The target was a bacterial DUF4198 domain-containing protein.

Target sequence: MRISTAFLATLLTAATAQAHDLWLDHKANGYELLYGHRHSGHSGQDTIEYKPDAVKQVVCFDTNGKAIGQGATESYPARLAGDCATAYALLSSGYWTKTPYGNKNVPKDQVEVAVSSWLSFEGVKRIDHWGQALARPLTQDLELVPLEDPLALGEGDKLRLLVTFRGQPAAKAVVAYDGKPRGETGPDGLVNVKVRHGGPQAIEATLRRALDGTKADEEVHTSTLSFDLGGRP

Starting nanobody binder, numbered sequentially along the chain: EVQLVESGGGLVQPGGSLRLSCAASDYTFSETEYGWYRQAPGKGREFVAAISPGGITLYADSVKGRFTISRDNSKNTVYLQMNSLRAEDTAVYYCAALPRDPDEDDYWGQGTQVTVSS

Backbone model:
Amino acid sequence: MRISTAFLATLLTAATAQAHDLWLDHKANGYELLYGHRHSGHSGQDTIEYKPDAVKQVVCFDTNGKAIGQGATESYPARLAGDCATAYALLSSGYWTKTPYGNKNVPKDQVEVAVSSWLSFEGVKRIDHWGQALARPLTQDLELVPLEDPLALGEGDKLRLLVTFRGQPAAKAVVAYDGKPRGETGPDGLVNVKVRHGGPQAIEATLRRALDGTKADEEVHTSTLSFDLGGRP
Amino acid sequence: EVQLVESGGGLVQPGGSLRLSCAASDYTFSETEYGWYRQAPGKGREFVAAISPGGITLYADSVKGRFTISRDNSKNTVYLQMNSLRAEDTAVYYCAALPRDPDEDDYWGQGTQVTVSS
Repeated sequence: MRISTAFLATLLTAATAQAHDLWLDHKANGYELLYGHRHSGHSGQDTIEYKPDAVKQVVCFDTNGKAIGQGATESYPARLAGDCATAYALLSSGYWTKTPYGNKNVPKDQVEVAVSSWLSFEGVKRIDHWGQALARPLTQDLELVPLEDPLALGEGDKLRLLVTFRGQPAAKAVVAYDGKPRGETGPDGLVNVKVRHGGPQAIEATLRRALDGTKADEEVHTSTLSFDLGGRP
Repeated sequence: EVQLVESGGGLVQPGGSLRLSCAASDYTFSETEYGWYRQAPGKGREFVAAISPGGITLYADSVKGRFTISRDNSKNTVYLQMNSLRAEDTAVYYCAALPRDPDEDDYWGQGTQVTVSS
């Protein structure tokens, strides 16, 4: 079978077509969960207010991978106190259906004509301190797991990643760096990404799972791994 | 690459009929949702009718009972039968292919002019 534009477009669209970024902004006294356009040309960042009930988890992990705190999620933005080795958040805006009138935030059984429909999950993992115990999945969600200390990397270095779902290697996850597809995982869940600059790093994985139900055709999971490096961005 | 070519437009008197055709160069045609949209001068593009792979149809309120969308999978062609035409139906009519992938852009034809005038 020729690799067609449809296969490459699925690879590209799965990795590059997320219209919005999800990130944990680290402040002196903790973190804020933000959504929108992280690198807007107008103001540097341009945020969109999510509904608090879309926030499913906000968790702080120590260097041993132990959960040591939970976020405050009652109001926008969700907040996480303290300083985490890994800070993690999961957002789900629920069901989406593409219709001839456009995308609607409803399950497909609530529209007359559904072109397609999906259940959305969006995660972010931010690493500020490393311990070898963190070289494993910390969640049951789609997760990018650095196999070595990512904070020790520089431009030109290889970032070795394991992509997991429900704690197991995830095949067919599309991996993007700064929004550009760089690879797809095989059965072992492994993928390598070359570090291309200093400063903030963002690597995103996308996994689509068929869902044989009346409310959606598939689950669409995205997860962003972020960390900061020294040097120029 | 999906290519869509509309035909069948023209000038017609109020109360008349036209049948538009959309030939699709799309080897996934039988699995693809198609629609008709229209744009009057100085206005935005608006939805007219859509048809699913399984033949389920949807119509804008303004055309219900007057327009019928259909598809022929053996000819990769979508049709819009327009009856009881009114002056407000005057527009450029576009065929669109609506991919199931939420991240894939829709595909559009170049359009065909329909003019309803006495």

All structures and binding outcomes here were predicted by computer, not measured.

## Trial 1

The binder received aspartate in place of both Ile56 and Tyr59 in CDR2, and methionine in place of Pro102 in CDR3. The first two had grazed target Val113 and Tyr101 respectively, while the proline had rested against target Trp118.

The variant came out far behind the starting design, which remained the baseline. No reliable binding geometry emerged. Losing a rigid ring against an aromatic side chain may have hurt, as may the added negative charge.

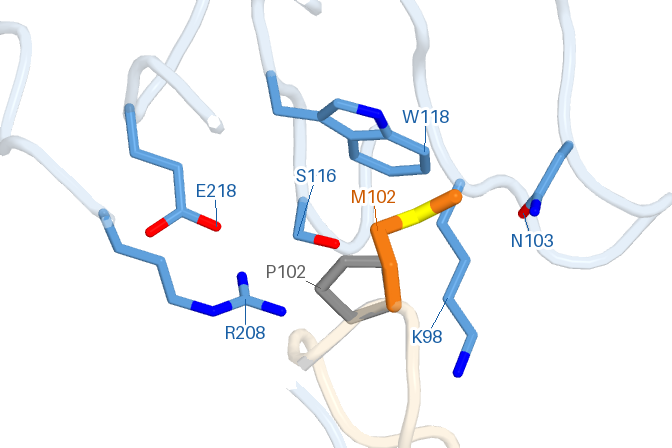
Methionine in place of Pro102 near target Trp118, with the old side chain gray, the new one orange and target residues blue. Dashes in these pictures mark polar contacts in a single prediction; the text counts only contacts that most of the models share.

## Trial 2

The edits were phenylalanine in place of Ile56, isoleucine in place of Leu58 and serine in place of Pro102. Leu58, in CDR2, had lain across target Pro100, Tyr101, Glu112 and Val113.

By the score this design was far inferior, and its placement was uncertain. Serine probably loosened CDR3 beside target Trp118, though the CDR2 edits could also have contributed.

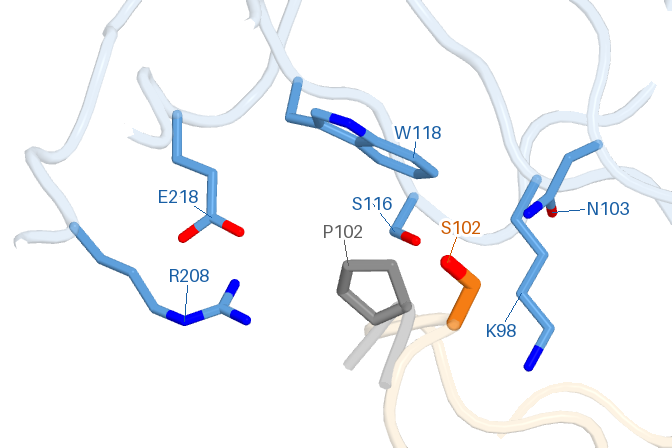
Serine in place of Pro102, near target Ser116 and Trp118.

## Trial 3

Glutamine went in place of Glu33 in CDR1, with lysine in place of Arg100 and phenylalanine in place of Asp103 in CDR3. Glu33 had touched target Val115. Arg100 had hydrogen-bonded to target Val115 and Ser116 and paired with target Asp217, while Asp103 had formed a salt bridge with target Arg208.

The combination came out ahead and became the baseline. In a shifted pose, Gln33 and Lys100 lay against target Val115, and the lysine kept the backbone bond to target Ser116. Phe103 met target Arg208 and Val220. An aromatic ring can cover both arginine's flat group and a nonpolar neighbor, which may have repaid the two lost salt bridges.

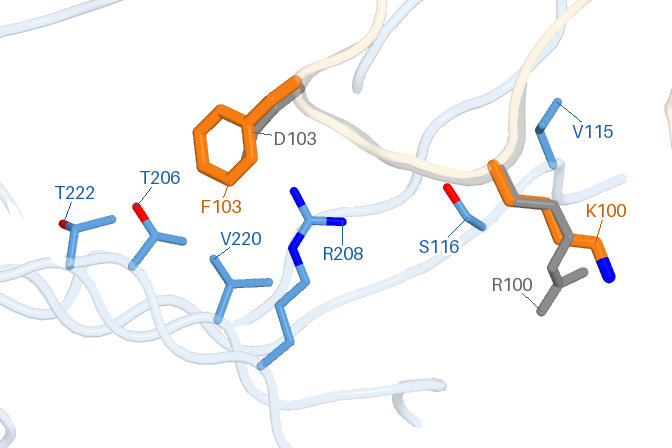
Phenylalanine in place of Asp103 and lysine in place of Arg100, with target Val115, Ser116, Arg208 and Val220.

## Trial 4

Serine was tried in place of Gly54, a CDR2 residue without lasting target contact.

The prediction was essentially level, and the baseline stayed. Although the pose moved, serine found no partner either, which probably explained the indifference.

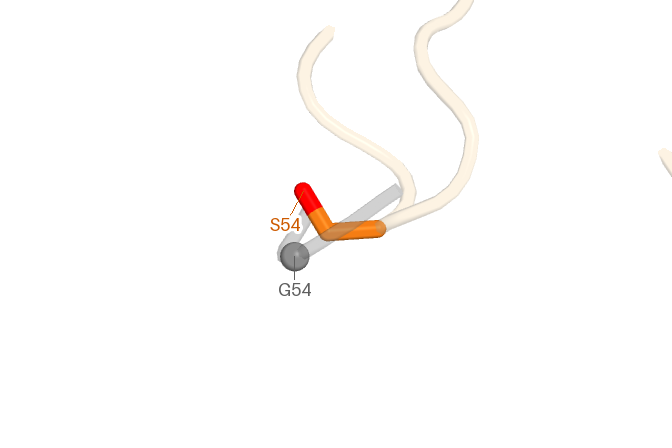
Serine in place of Gly54, with no target residue close enough to draw.

## Trial 5

This variant had leucine in place of Gln33, isoleucine in place of Leu58 and tryptophan in place of Glu104 in CDR3. On the target, the old residues had respectively touched Val115, spanned the Pro100 and Val113 loops, and brushed Lys98.

It was inferior by the score and was dropped. As the binder shifted, Leu33 still met target Val115, Ile58 lost target Pro100 and Tyr101, and Trp104 hardly reached target Lys98, which binder Leu98 now contacted. A large ring left with little to cover may have been a cost, but the contacts singled out no cause.

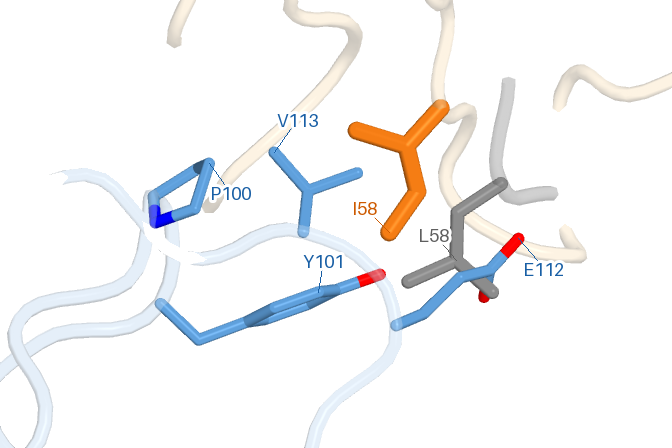
Isoleucine in place of Leu58, with target Pro100, Tyr101, Glu112 and Val113.

## Trial 6

Next came arginine in place of Gln33, leucine in place of Lys100 and glutamine in place of Asp101. The first two had flanked target Val115, and Asp101 in CDR3 had paired with target Arg208.

The design fell far behind the baseline, with no dependable pose. Neutral glutamine could not replace an ion pair, and arginine may have crowded target Val115.

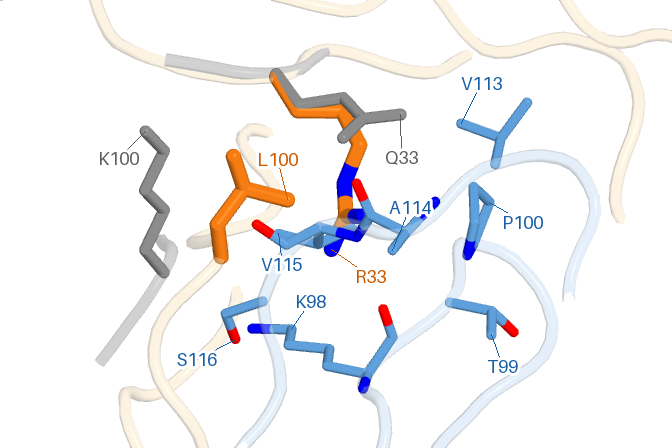
Leucine in place of Lys100 and arginine in place of Gln33, near target Val115 and Ser116.

## Trial 7

CDR3 took isoleucine in place of Leu98, threonine in place of Pro102 and glutamate in place of Asp106. Leu98 had nestled against target Pro100 and Val115, and Pro102 against target Trp118. Asp106 had formed a salt bridge with target Lys98.

The result was far inferior by the score, and its contacts were unresolved. Two edits preserved chemical character, but altered branching or reach may still have spoiled a close fit, as may losing the proline.

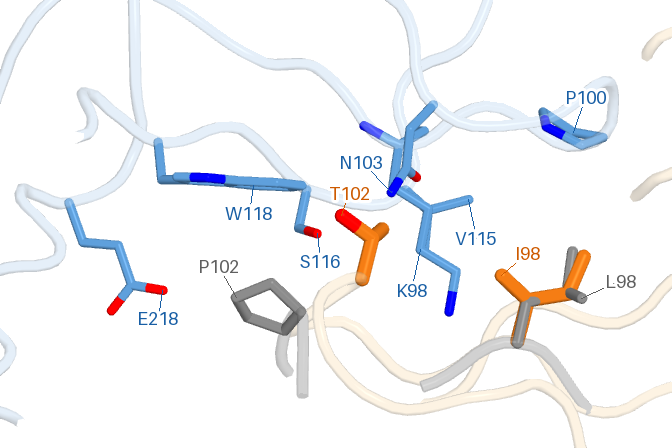
Threonine in place of Pro102 and isoleucine in place of Leu98, with target Pro100, Val115 and Trp118.

## Trial 8

Tyrosine stood in place of Ile56, at the edge of target Val113, and threonine in place of both Leu98 and Pro99. Beside the leucine's nonpolar contacts, the backbone of Pro99 had hydrogen-bonded to target Lys98.

The prediction put this variant far behind and gave no convincing complex. Small, polar threonine plausibly covered target Pro100 and Val115 less well than leucine.

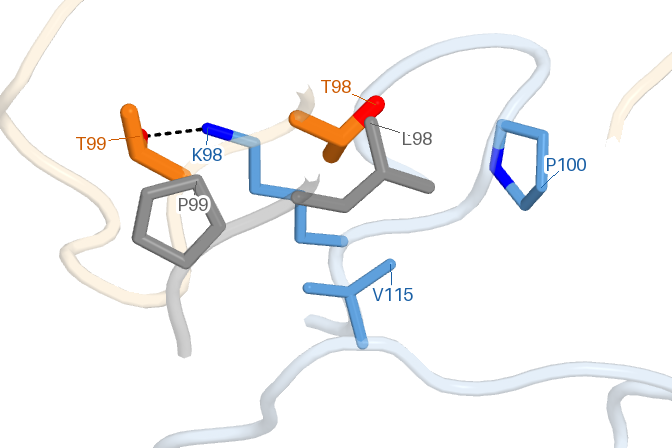
Threonine in place of both Leu98 and Pro99, with target Lys98, Pro100 and Val115.

## Trial 9

The edits were tryptophan in place of Tyr59, arginine in place of Leu98 and serine in place of Asp101. Their respective target partners had been Tyr101 (marginally), Pro100 with Val115, and Arg208.

Far inferior by the score, the binder could not be placed reliably. Putting charge on a nonpolar patch while removing a salt bridge offered two likely reasons.

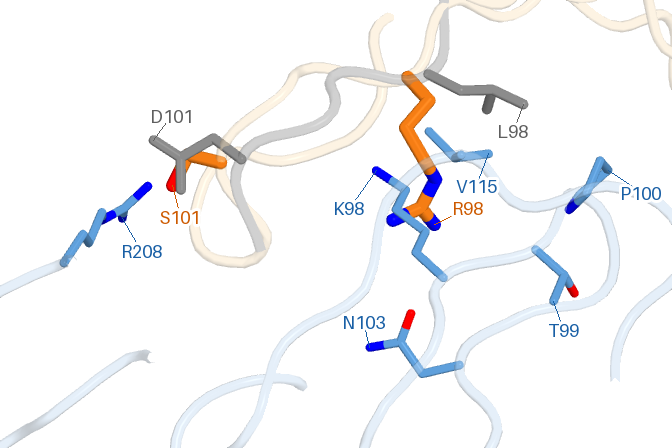
Arginine in place of Leu98 and serine in place of Asp101, near target Pro100, Val115 and Arg208.

## Trial 10

CDR3 carried tyrosine in place of Leu98, phenylalanine in place of Asp105 and proline in place of Asp106. The leucine had covered target Pro100 and Val115, Asp105 had skimmed target Gln18, and Asp106 had paired with target Lys98.

This set came out far behind, its geometry unsettled. Tyrosine may have been too bulky, and proline offered the target's lysine no countercharge.

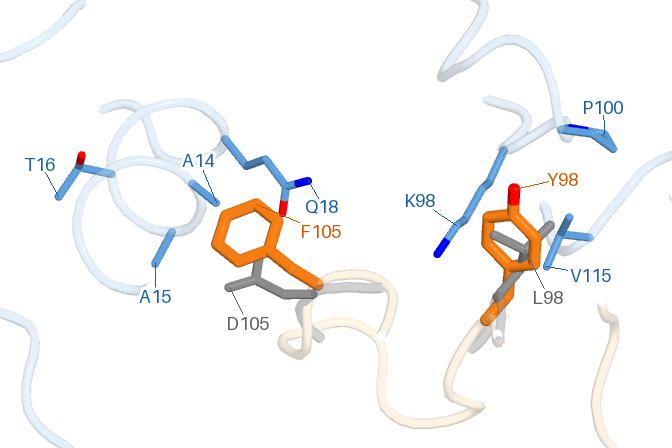
Tyrosine in place of Leu98 and phenylalanine in place of Asp105, with target Gln18, Pro100 and Val115.

## Trial 11

Tyrosine in place of Leu98 was now combined with glutamate in place of Asp101, the partner of target Arg208, and leucine in place of Asp105, near target Gln18.

The variant proved far inferior by the score and lacked a trustworthy pose. Because glutamate preserved the charge, suspicion fell on tyrosine, although the acid's extra length could also have mattered.

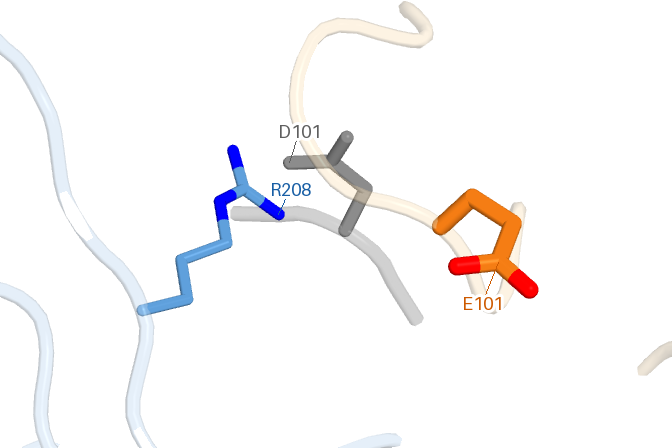
Glutamate in place of Asp101, with target Arg208.

## Trial 12

The sole edit was threonine in place of Ser52, a CDR2 residue with no consistent target contact.

It was superior by the score and entered the baseline. Thr52 lightly touched target Val113, and binder Gln33 gained a hydrogen bond to the backbone of target Ala114. The added methyl group probably helped by nudging the pose, since its own contact was slight.

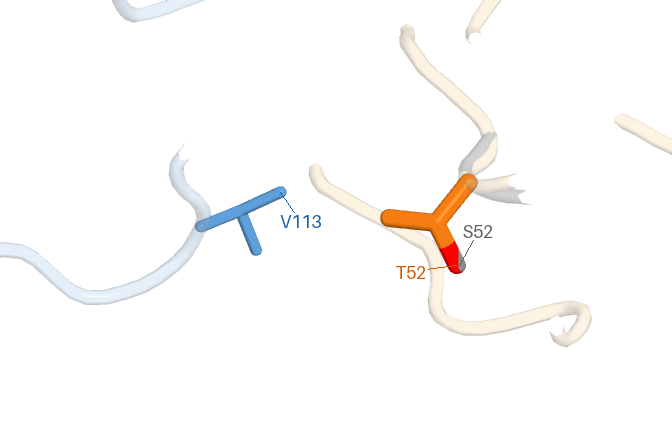
Threonine in place of Ser52, beside target Val113.

## Trial 13

Leucine in place of Asp105 was tested alone. In this baseline, the aspartate had no stable target partner.

The design came out neither ahead nor behind and was not kept. The pose shifted, and leucine only grazed target Thr13. This tolerance suggested that the other edits had caused the decline in trial 11.

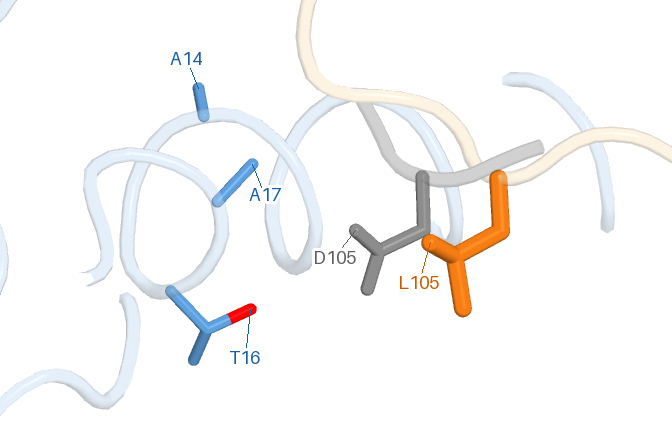
Leucine in place of Asp105, near target Ala14, Thr16 and Ala17.

## Trial 14

The binder received arginine in place of Ile56, alanine in place of Leu58 and valine in place of Pro99. Ile56 had brushed target Val113, Leu58 had spanned two target loops, and Pro99 had bonded through its backbone to target Lys98.

The prediction placed this design ahead, making it the baseline. Arg56 hydrogen-bonded to the backbone of target Glu112, Ala58 touched only target Val113, and Val99 kept the backbone bond. In the shifted pose, Thr52 settled against target Val113 and Gln33 bonded to that valine's backbone. Binder Gln33, Lys100 and Phe103 lost packing against target Val115, Ser116 and Thr206 respectively. The new hydrogen bonds may have outweighed the lost packing, though no edit could be credited alone.

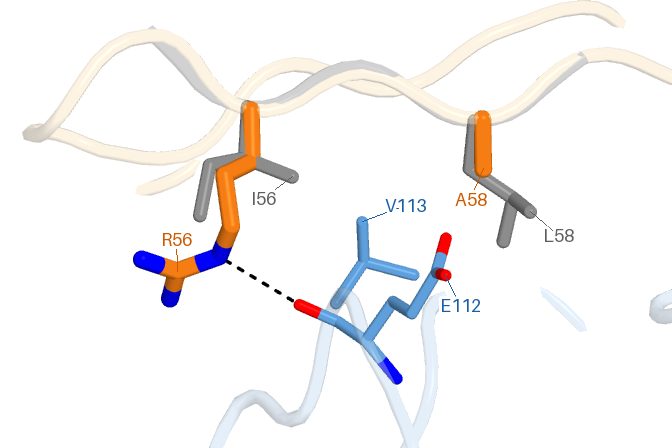
Alanine in place of Leu58 and arginine in place of Ile56, with target Glu112 and Val113.

## Trial 15

Valine went in place of Tyr59, tryptophan in place of Leu98 and threonine in place of Pro102. Tyr59 had no regular partner by now, whereas Leu98 had met target Pro100 and Val115, and Pro102 target Trp118.

The variant was far inferior by the score, with no credible placement. Tryptophan may have overfilled the leucine's space while threonine relaxed the loop.

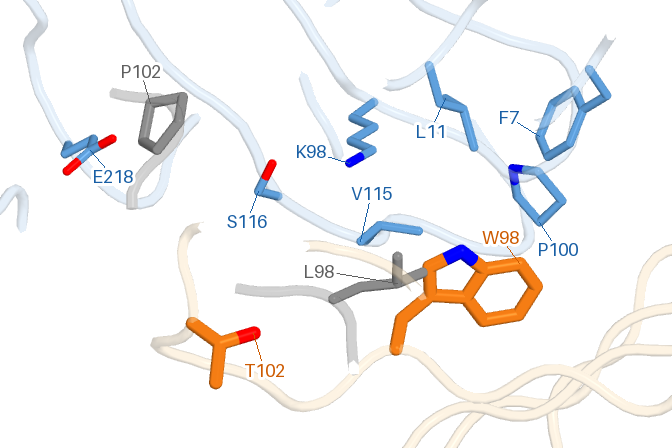
Tryptophan in place of Leu98 and threonine in place of Pro102, near target Pro100, Val115 and Ser116.

## Trial 16

The edits were serine in place of Ala50 in CDR2, lysine in place of Arg56 and valine in place of Leu98. Ala50 and Leu98 had shared target Pro100, and Arg56 had bonded to target Glu112.

This design came out far behind, and no clear interface emerged. A hydroxyl and a shortened side chain probably suited the target's nonpolar proline poorly, though lysine may also have contributed.

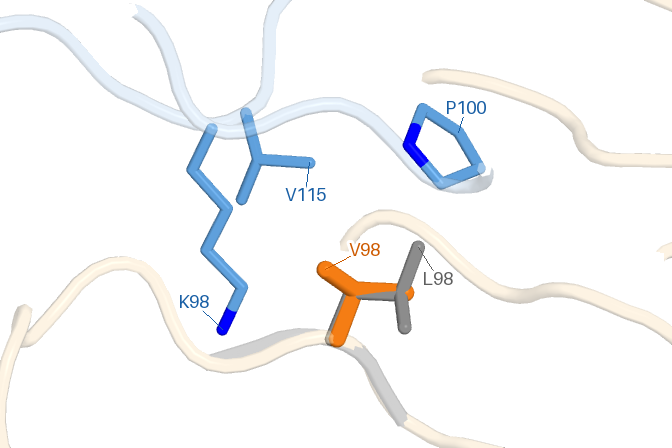
Valine in place of Leu98, with target Lys98, Pro100 and Val115.

## The design and its interface

The best design, from trial 14, was far superior to the start by the score. It carried forward Gln33, Thr52, Arg56, Ala58, Val99, Lys100 and Phe103, and its interface was predicted with confidence.

Final sequence: EVQLVESGGGLVQPGGSLRLSCAASDYTFSETQYGWYRQAPGKGREFVAAITPGGRTAYADSVKGRFTISRDNSKNTVYLQMNSLRAEDTAVYYCAALVKDPFEDDYWGQGTQVTVSS

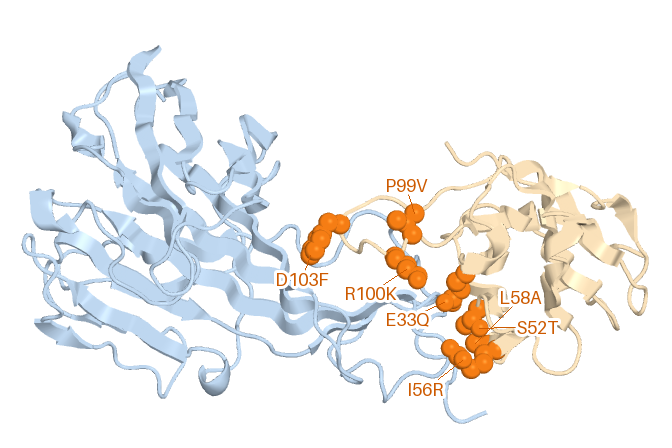
The whole final complex, with the target pale blue, the binder pale orange and side chains that differ from the start as orange spheres.

The predictions favored nonpolar cover for target Pro100 from binder Phe47, Ala50 and Leu98, with Tyr37 bonding to its backbone. Along target Glu112 to Ala114, they favored hydrogen bonds to the backbone from binder Gln33 and Arg56, with compact Thr52 and Ala58 against target Val113. In CDR3, they favored aspartates at 101 and 106 opposite target Arg208 and Lys98, proline at 102 against target Trp118, and an aromatic ring at 103 against target Thr16, Arg208 and Val220. Binder positions 99 and 100 bonded through their backbones and accepted new side chains.

The predictions disfavored every design that replaced binder Leu98, Asp101, Pro102 or Asp106, even conservatively. Those edits always came with others, so individual blame remained an inference, but keeping these four residues was the best-supported choice.